# A nanobody against a Chloroflexota tail assembly chaperone

The target was a tail assembly chaperone from Chloroflexota, or possibly one domain of it.

Target sequence: MPKAPIELTLYDDADEPIIKLSRVTVPWGILKKAVRLSKTLTQKPEDISDEQIDELTDLVVMIFGEEKVTRDDLEKRADVNDMINVIQSIVSRGRGLVPNAPPAAGK

Starting nanobody: QVQLQESGGGLVQPGGSLRLSCAASGDISSIVRMGWYRQSPGKQRELVATIYGDGSINHVYSVKGRFTISRENAKNAWYLQMNSLKPEDTGVYYCHALFRSDSGSWGQGTQVTVSS

Folding the sequences together gives this model.
């Protein structure tokens, strides 16, 4: 079965989409970091530190690649819920749960 | 298919200036972002600056105030104006086009050497 991609949309200053980034495969090392960050993201919003937000930003850069998205791009052009959904989609893939998109028709 | 060709590199003394050019051929209508990257000997390639189709620009901290990315629509060309050059700016400079499909294309690179 083809895997549903991990996706992230970047927006311009008028909230119009510029590009939808996509990655099909997620390296094992990213899952480890995503699980750690996912536990943090379920805490109260006031308990989330700037360092944890920076870690999330860096992980998303690592997922899509520095040639596709920069820290500045994410800070200015990514939606808060979409950034969180990237992490949770990776964690769900590790548990075998359905990601953000429905599974493709099987073989 | 878009092809990219960098030019304008060379040898320059510290404090000098260079202007790099990135010429694109083919269908450039799908380019959403152009970037300049550089690779110094023994280091990984790093971002220098980006420019989006809406004209928004970002420069990394180490070059902010010294380098300026720009575009010239009539020529399908992007530029990196590099002023106040330092020896640590030495490296191969690449342009990279990011397409709406989220694929990318790299140029071949142009050498910049800052040495007295």
């Amino acid at each position: 079965m083809p895997k549903a991609p991990i996706e992230l949309t970047l927006y311009d200053d008028a909230d119009e989409p510029i590009i939808k980034l996509s990655r099909v495969t997620v390296p094992w090392g990213i899952l480890k970091k995503a699980v750690r960050l996912s536990k943090t993201l379920t805490q109260k919003p006031e308990d989330i530190s700037d360092e944890q937000i920076d870690e999330l930003t860096d992980l998303v850069v690592m997922i899509f690649g520095e040639e596709k998205v920069t820290r500045d791009d994410l800070e200015k052009r990514a939606d808060v819920n979409d950034m969180i959904n990237v992490i949770q989609s990776i964690v769900s893939r590790g548990r075998g749960l359905v990601p953000n998109a429905p599974p493709a028709a099987g073989k | 298919q878009v092809q990219l060709q960098e030019s304008g590199g060379g040898l320059v003394q510290p404090g000098g200036s260079l202007r790099l050019s990135c010429a694109a051929s083919g269908d450039i209508s799908s380019i959403v972002r152009m970037g300049w990257y550089r690779q110094s000997p023994g280091k990984q390639r790093e971002l220098v600056a980006t420019i989006y189709g809406d004209g928004s620009i970002n420069h990394v901290y180490s070059v902010k105030g010294r380098f300026t990315i720009s575009r010239e629509n009539a020529k399908n060309a992007w530029y990196l104006q590099m002023n106040s050059l330092k020896p640590e700016d030495t490296g191969v400079y690449y342009c990279h086009a990011l397409f709406r499909s989220d694929s990318g294309s790299w140029g071949q690179g142009t050498q910049v050497t800052v040495s007295s």

The target site combined a strand bearing hydrophobic I18, I19 and L21, a charged loop from E66 to T70, and a helix presenting D72, D73 and R77. Numbering is sequential along each chain and follows no antibody scheme. All structures and binding effects described here, however plausible, were computed rather than measured.

Each step applied script-chosen mutations to the incumbent, the best nanobody so far.

## 1. V32A/N58S

In the binder, V32 of CDR1 rested against target I18 and I19, and N58 of CDR2 against target D72. V32A/N58S weakened predicted binding. S58 added hydrogen bonds to target D73 and R77, but A32 lost I18, and binder H96 lost target E67. These losses probably outweighed the new bonds.

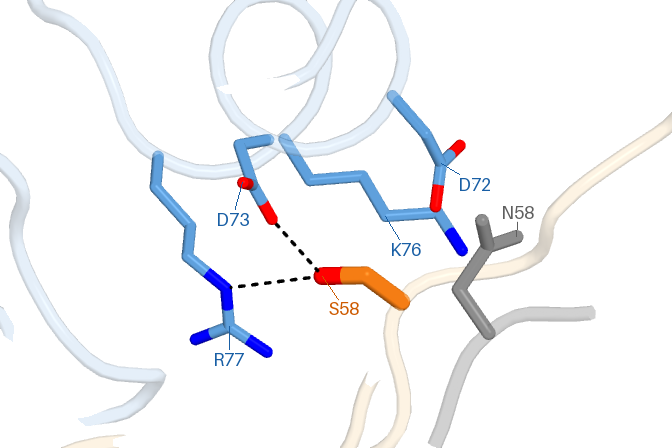
N58S beside target D72, D73, K76 and R77, with the old side chain gray, the new one orange and target residues blue. Each close-up shows one of several predicted models, with close polar atoms joined by dashes; the discussion ignores those that don't recur across predictions.

## 2. Y52I/R100K

The binder's Y52, in CDR2, lay against target I18, D73 and R77 and hydrogen-bonded to D73, while R100 in CDR3 grazed target I18 and I19. The prediction for Y52I/R100K was greatly reduced binding. No reliable pose emerged, perhaps because isoleucine lacks both the ring and the hydrogen-bond donor.

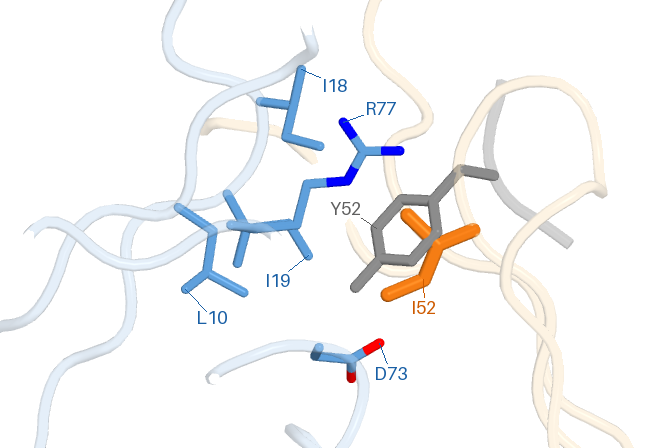
Y52I among target L10, I18, I19, D73 and R77.

## 3. Y52L/D102E

Y52 changed alongside CDR3's D102, which touched target I19 and L21, hydrogen-bonded to the S22 backbone, and held K68 by a salt bridge and a backbone hydrogen bond. Y52L/D102E was expected to bind far more loosely than the incumbent. Its placement was uncertain. Either the missing ring or the longer acid could have spoiled the fit.

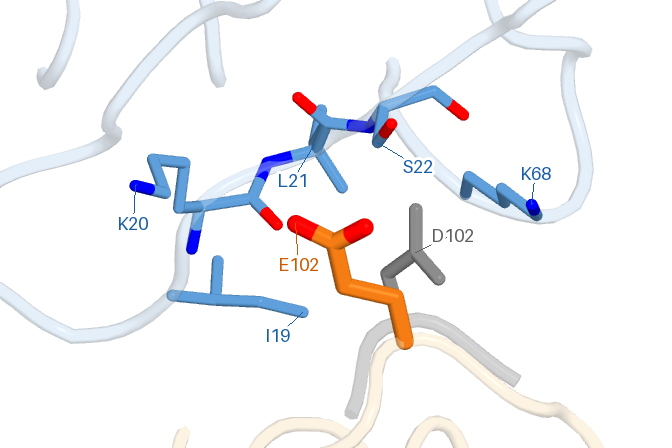
D102E laid onto the incumbent's pose, near target I19, L21, S22 and K68.

## 4. V32D/Y52L

Binder V32 and Y52 shared contact with target I18. V32D/Y52L sharply weakened predicted binding and left no dependable pose. Besides removing the ring, it introduced a charge where valine had met hydrophobic side chains, a likely desolvation cost.

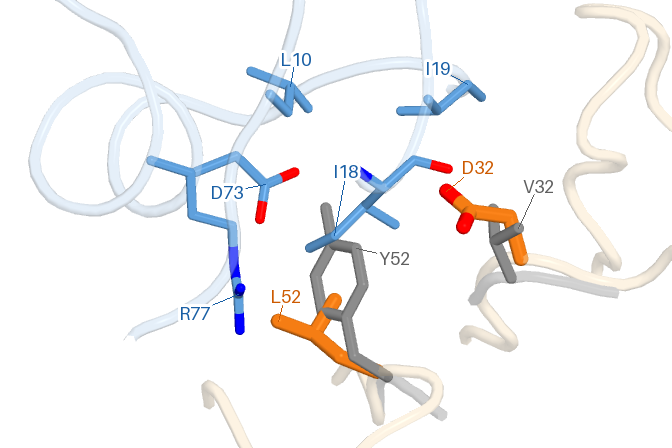
V32D and Y52L laid onto the incumbent's pose, near target I18, I19, D73 and R77.

## 5. S56R/L98F

S56 in CDR2 hydrogen-bonded to target R77, and L98 in CDR3 nestled against target I19 and K68. For S56R/L98F, the computed result was much reduced binding. The complex could not be placed confidently. Arginine may have repelled R77, or the rigid phenyl ring may have crowded leucine's space.

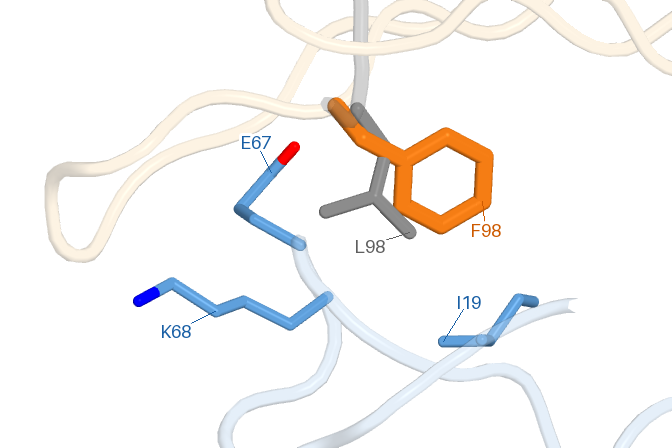
L98F beside target I19, E67 and K68.

## 6. R33Y/D54E

R33 in CDR1 bonded to the backbone of target E67 and K68 and formed a salt bridge with D73. D54 in CDR2 paired with target R77, close to the like charge of target D12. R33Y/D54E was modelled as looser than the incumbent. In a different pose, Y33 met target I19 and E54 had no lasting contact, suggesting that the lost salt bridges had helped orient the binder.

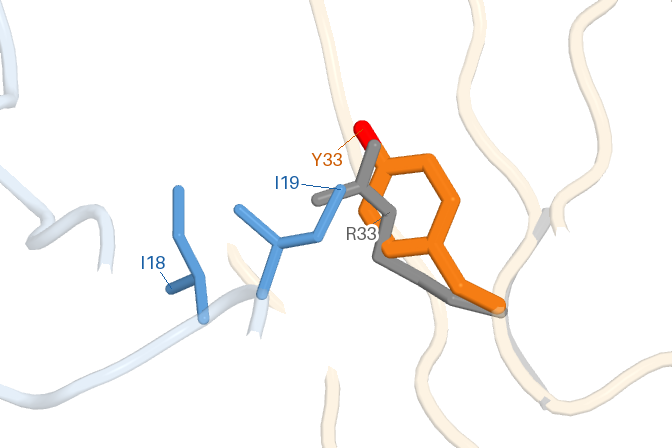
R33Y near target I18 and I19, with the old binder laid onto the new pose.

## 7. N58K/L98W

Binder N58 touched target D72, and L98 lay against target I19 and K68. N58K/L98W greatly weakened predicted binding, with no trustworthy pose. Lysine could in principle complement D72, so tryptophan's bulk was a plausible cause, although neither mutation was tested alone.

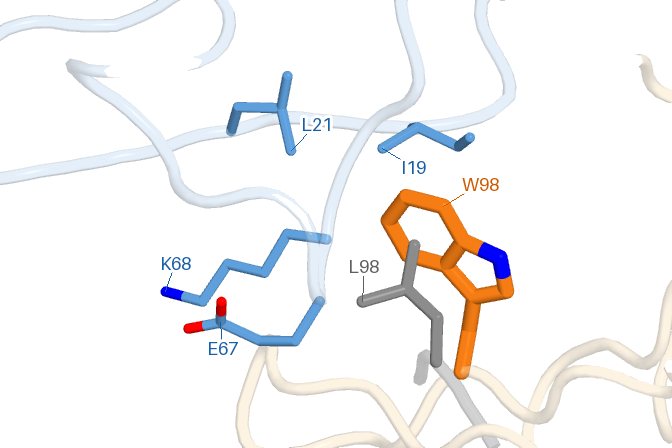
L98W beside target I19, L21, E67 and K68.

## 8. Y52I/N58S

Both binder residues faced the target helix, Y52 at D73 and R77, and N58 at D72. The prediction for Y52I/N58S was a steep fall in binding. No pose was well defined. Isoleucine had now fared badly with two different partners, pointing to the loss of tyrosine.

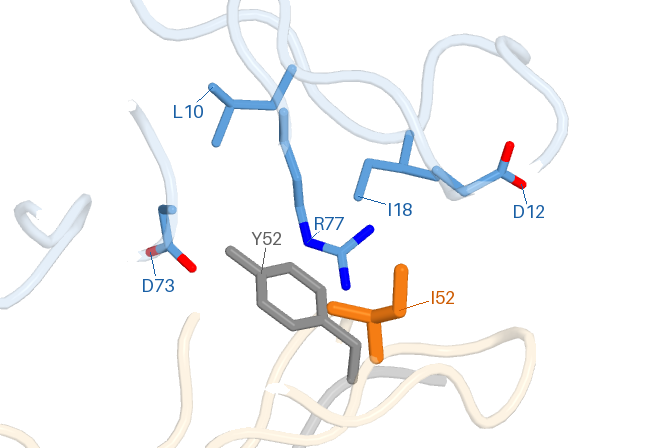
Y52I with target L10, D12, I18, D73 and R77.

## 9. D54E/F99W

Binder D54 formed its salt bridge with target R77, while F99 in CDR3 only brushed target I19. D54E/F99W was expected to bind more loosely than the incumbent. Without a reliable pose, a misplaced carboxylate could not be distinguished from an oversized ring.

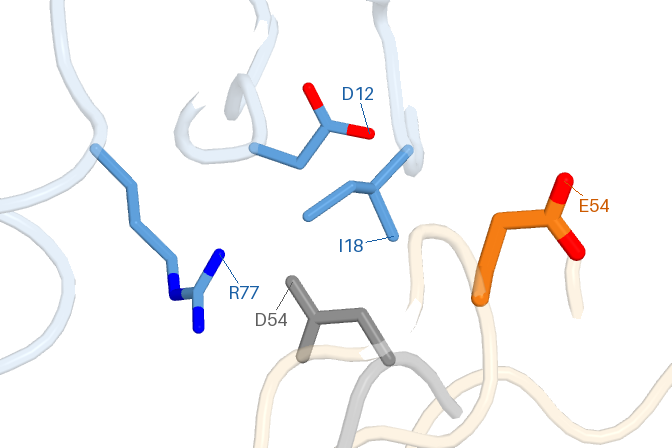
D54E laid onto the incumbent's pose, near target D12, I18 and R77.

## 10. N58H/F99Y

Binder N58 touched target D72 without a hydrogen bond, and F99 lay at the fringe of target I19. N58H/F99Y improved predicted binding and became the incumbent. H58 kept the packing and added a hydrogen bond to D72, while Y99 remained peripheral. That bond was a plausible source of the gain, though the mutations were not separated.

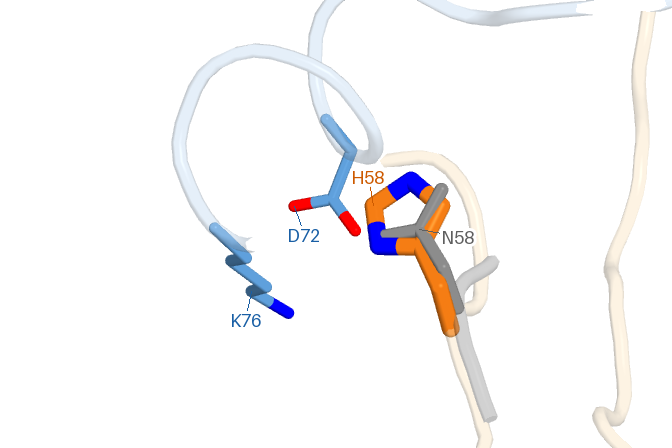
N58H beside target D72 and K76.

## 11. H58L/R100L

Binder H58 now bonded to target D72, and R100 skimmed target I18 and I19. For H58L/R100L, the computed result was greatly reduced binding, with no convincing pose. Leucine cannot hydrogen-bond to a carboxylate through its side chain, and losing a positive charge near this acidic site may also have hurt.

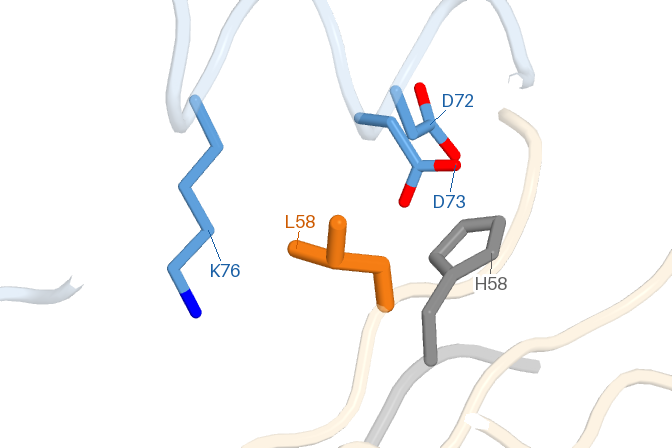
H58L beside target D72, D73 and K76.

## 12. Y52R/R100M

Binder Y52 bonded to target D73 and leaned on R77, whereas R100 scarcely reached the target strand. Y52R/R100M was modelled as far looser than the incumbent. Its pose was unresolved. Arginine might have paired with D73, but probably at the cost of ring packing and of repulsion from R77.

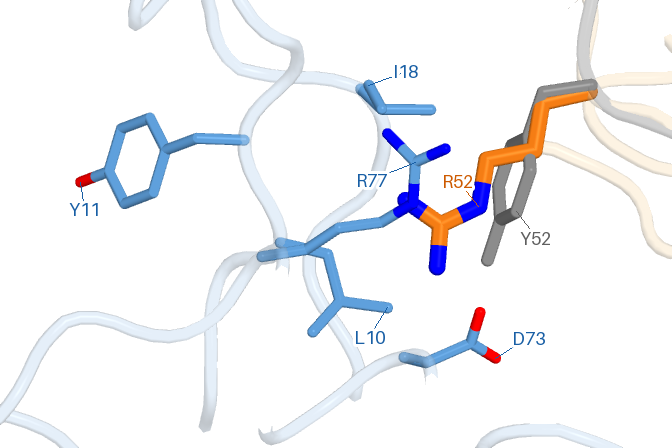
Y52R laid onto the incumbent's pose, near target L10, I18, D73 and R77.

## 13. Y52G/Y99E

Binder Y52 engaged the target helix, and Y99 grazed target I19. Y52G/Y99E weakened predicted binding. G52 made no persistent contact and E99 stayed marginal. The pose shifted: framework L47 lost target T70, while framework Y37 left target E66 to bond with T70 and D72, perhaps offsetting some of the loss.

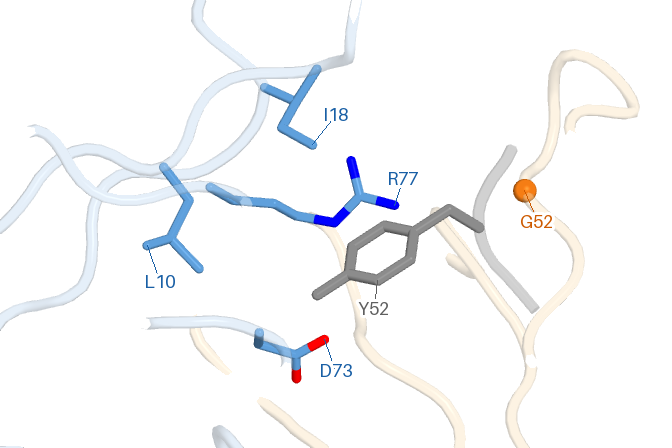
Y52G among target L10, I18, D73 and R77.

## 14. D102G/G104S

Binder D102 linked the target strand to target K68, while G104 had no regular partner. The prediction for D102G/G104S was reduced binding. G102 retained only the backbone hydrogen bond to K68, and S104 hardly reached target E67 and K68. This was apparently too little to replace aspartate's salt bridge and strand contacts.

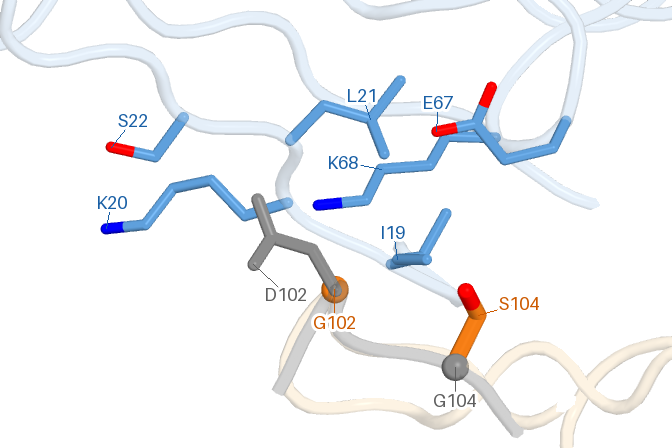
D102G and G104S near target I19, L21, S22, E67 and K68.

## 15. R33K/S56K

In the incumbent, R33 engaged target D73 and the E67 backbone, and S56 only brushed target R77. R33K/S56K was expected to bind more tightly and was carried forward. K33 kept the D73 salt bridge and bonded to the backbone of target K68, while K56 formed a salt bridge with target D13. Gaining one ion pair while preserving the other probably explained the improvement.

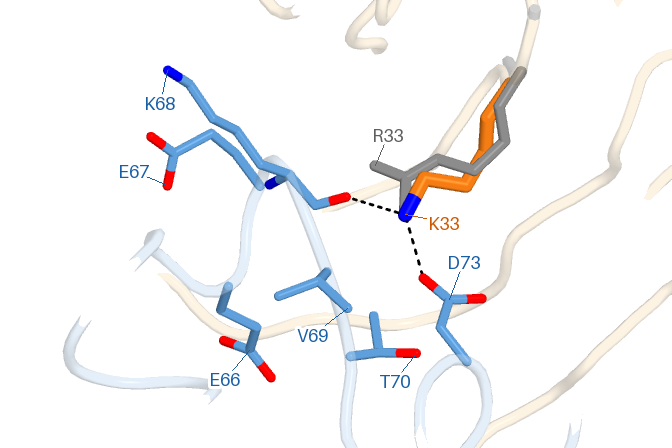
R33K beside target E66 through T70 and D73.

## 16. Y52L/Y99L

Binder Y52 contacted target I18, D73 and R77, with Y99 at the edge of target I19. Y52L/Y99L severely weakened predicted binding. L52 retained only R77, and L99 remained peripheral. The lost packing and D73 hydrogen bond offered the likeliest explanation.

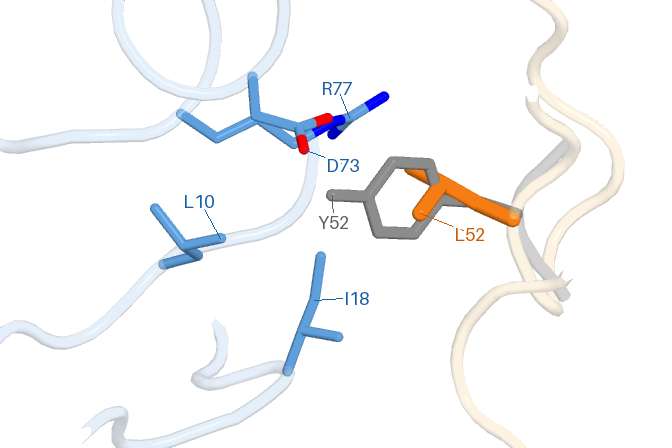
Y52L among target L10, I18, D73 and R77.

## 17. Y52W/Y99I

The same binder tyrosines were replaced, one bonded to target D73 and the other grazing target I19. For Y52W/Y99I, the computed result was enhanced binding, making it the incumbent. W52 preserved tyrosine's contacts, including the hydrogen bond, and also reached target L10, while I99 stayed marginal. Binder K56 gained packing against target R77, and D102 lost target I19. The indole plausibly helped by covering more surface while still donating a hydrogen bond.

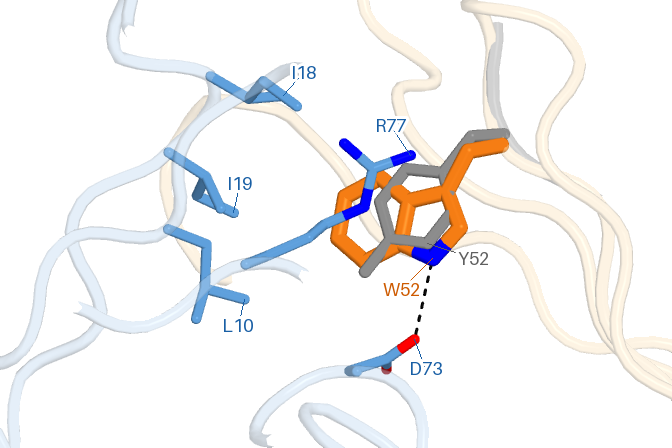
Y52W among target L10, I18, I19, D73 and R77.

## 18. W52Y/H96G

Binder W52 spanned target L10, I18, D73 and R77, while H96 in CDR3 rested on target E67 and bonded to its backbone. W52Y/H96G was modelled as far looser than the incumbent and had no credible pose. Because tyrosine had supported a defined pose earlier, removing histidine probably contributed substantially.

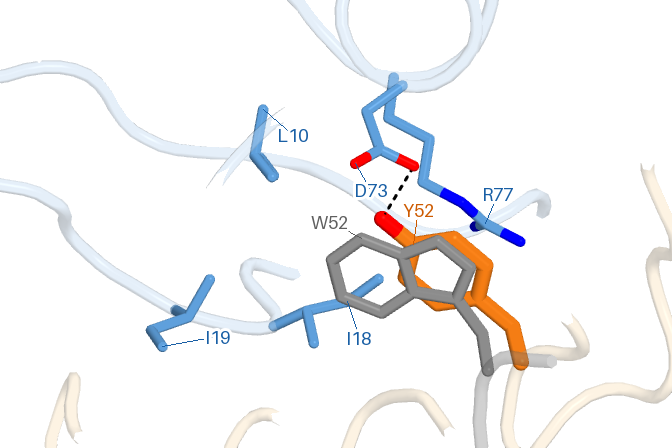
W52Y among target L10, I18, I19, D73 and R77.

## What the target wants from a binder

The best design came from step 17. It carried R33K/Y52W/S56K/N58H/F99I and was predicted to bind far better than the starting nanobody, with a confidently modelled interface.

Final nanobody: QVQLQESGGGLVQPGGSLRLSCAASGDISSIVKMGWYRQSPGKQRELVATIWGDGKIHHVYSVKGRFTISRENAKNAWYLQMNSLKPEDTGVYYCHALIRSDSGSWGQGTQVTVSS

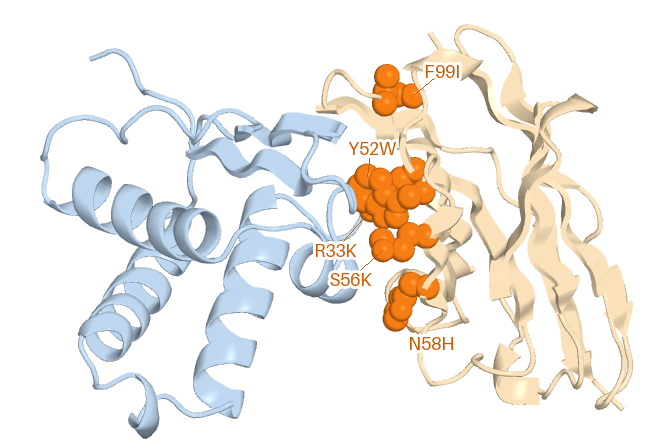
The final complex, with the target pale blue, the binder pale orange and side chains that differ from the start as orange spheres.

The predictions favored a large aromatic hydrogen-bond donor at binder position 52, with tryptophan covering target L10, I18, D73 and R77. Around it they favored complementary polar groups: K33 for target D73, D54 for target R77, K56 for target D13 and H58 for target D72.

Along the target's strand and loop, the favored design retained V32 against target I18, L98 against target I19 and K68, H96 on target E67, and D102 between target S22 and K68. Framework Y37, L47 and W106 also met the loop but were never varied. Binder position 99 stayed peripheral, accommodating aromatic or aliphatic residues.

The predictions disfavored designs with aliphatic residues, arginine or glycine at 52, aromatics at 98, longer acids at 54 or 102, alanine or aspartate at 32, or loss of the polar contacts at 33, 58, 96 or 102. Since every mutation was tested in a pair, these preferences for single positions remain inferences.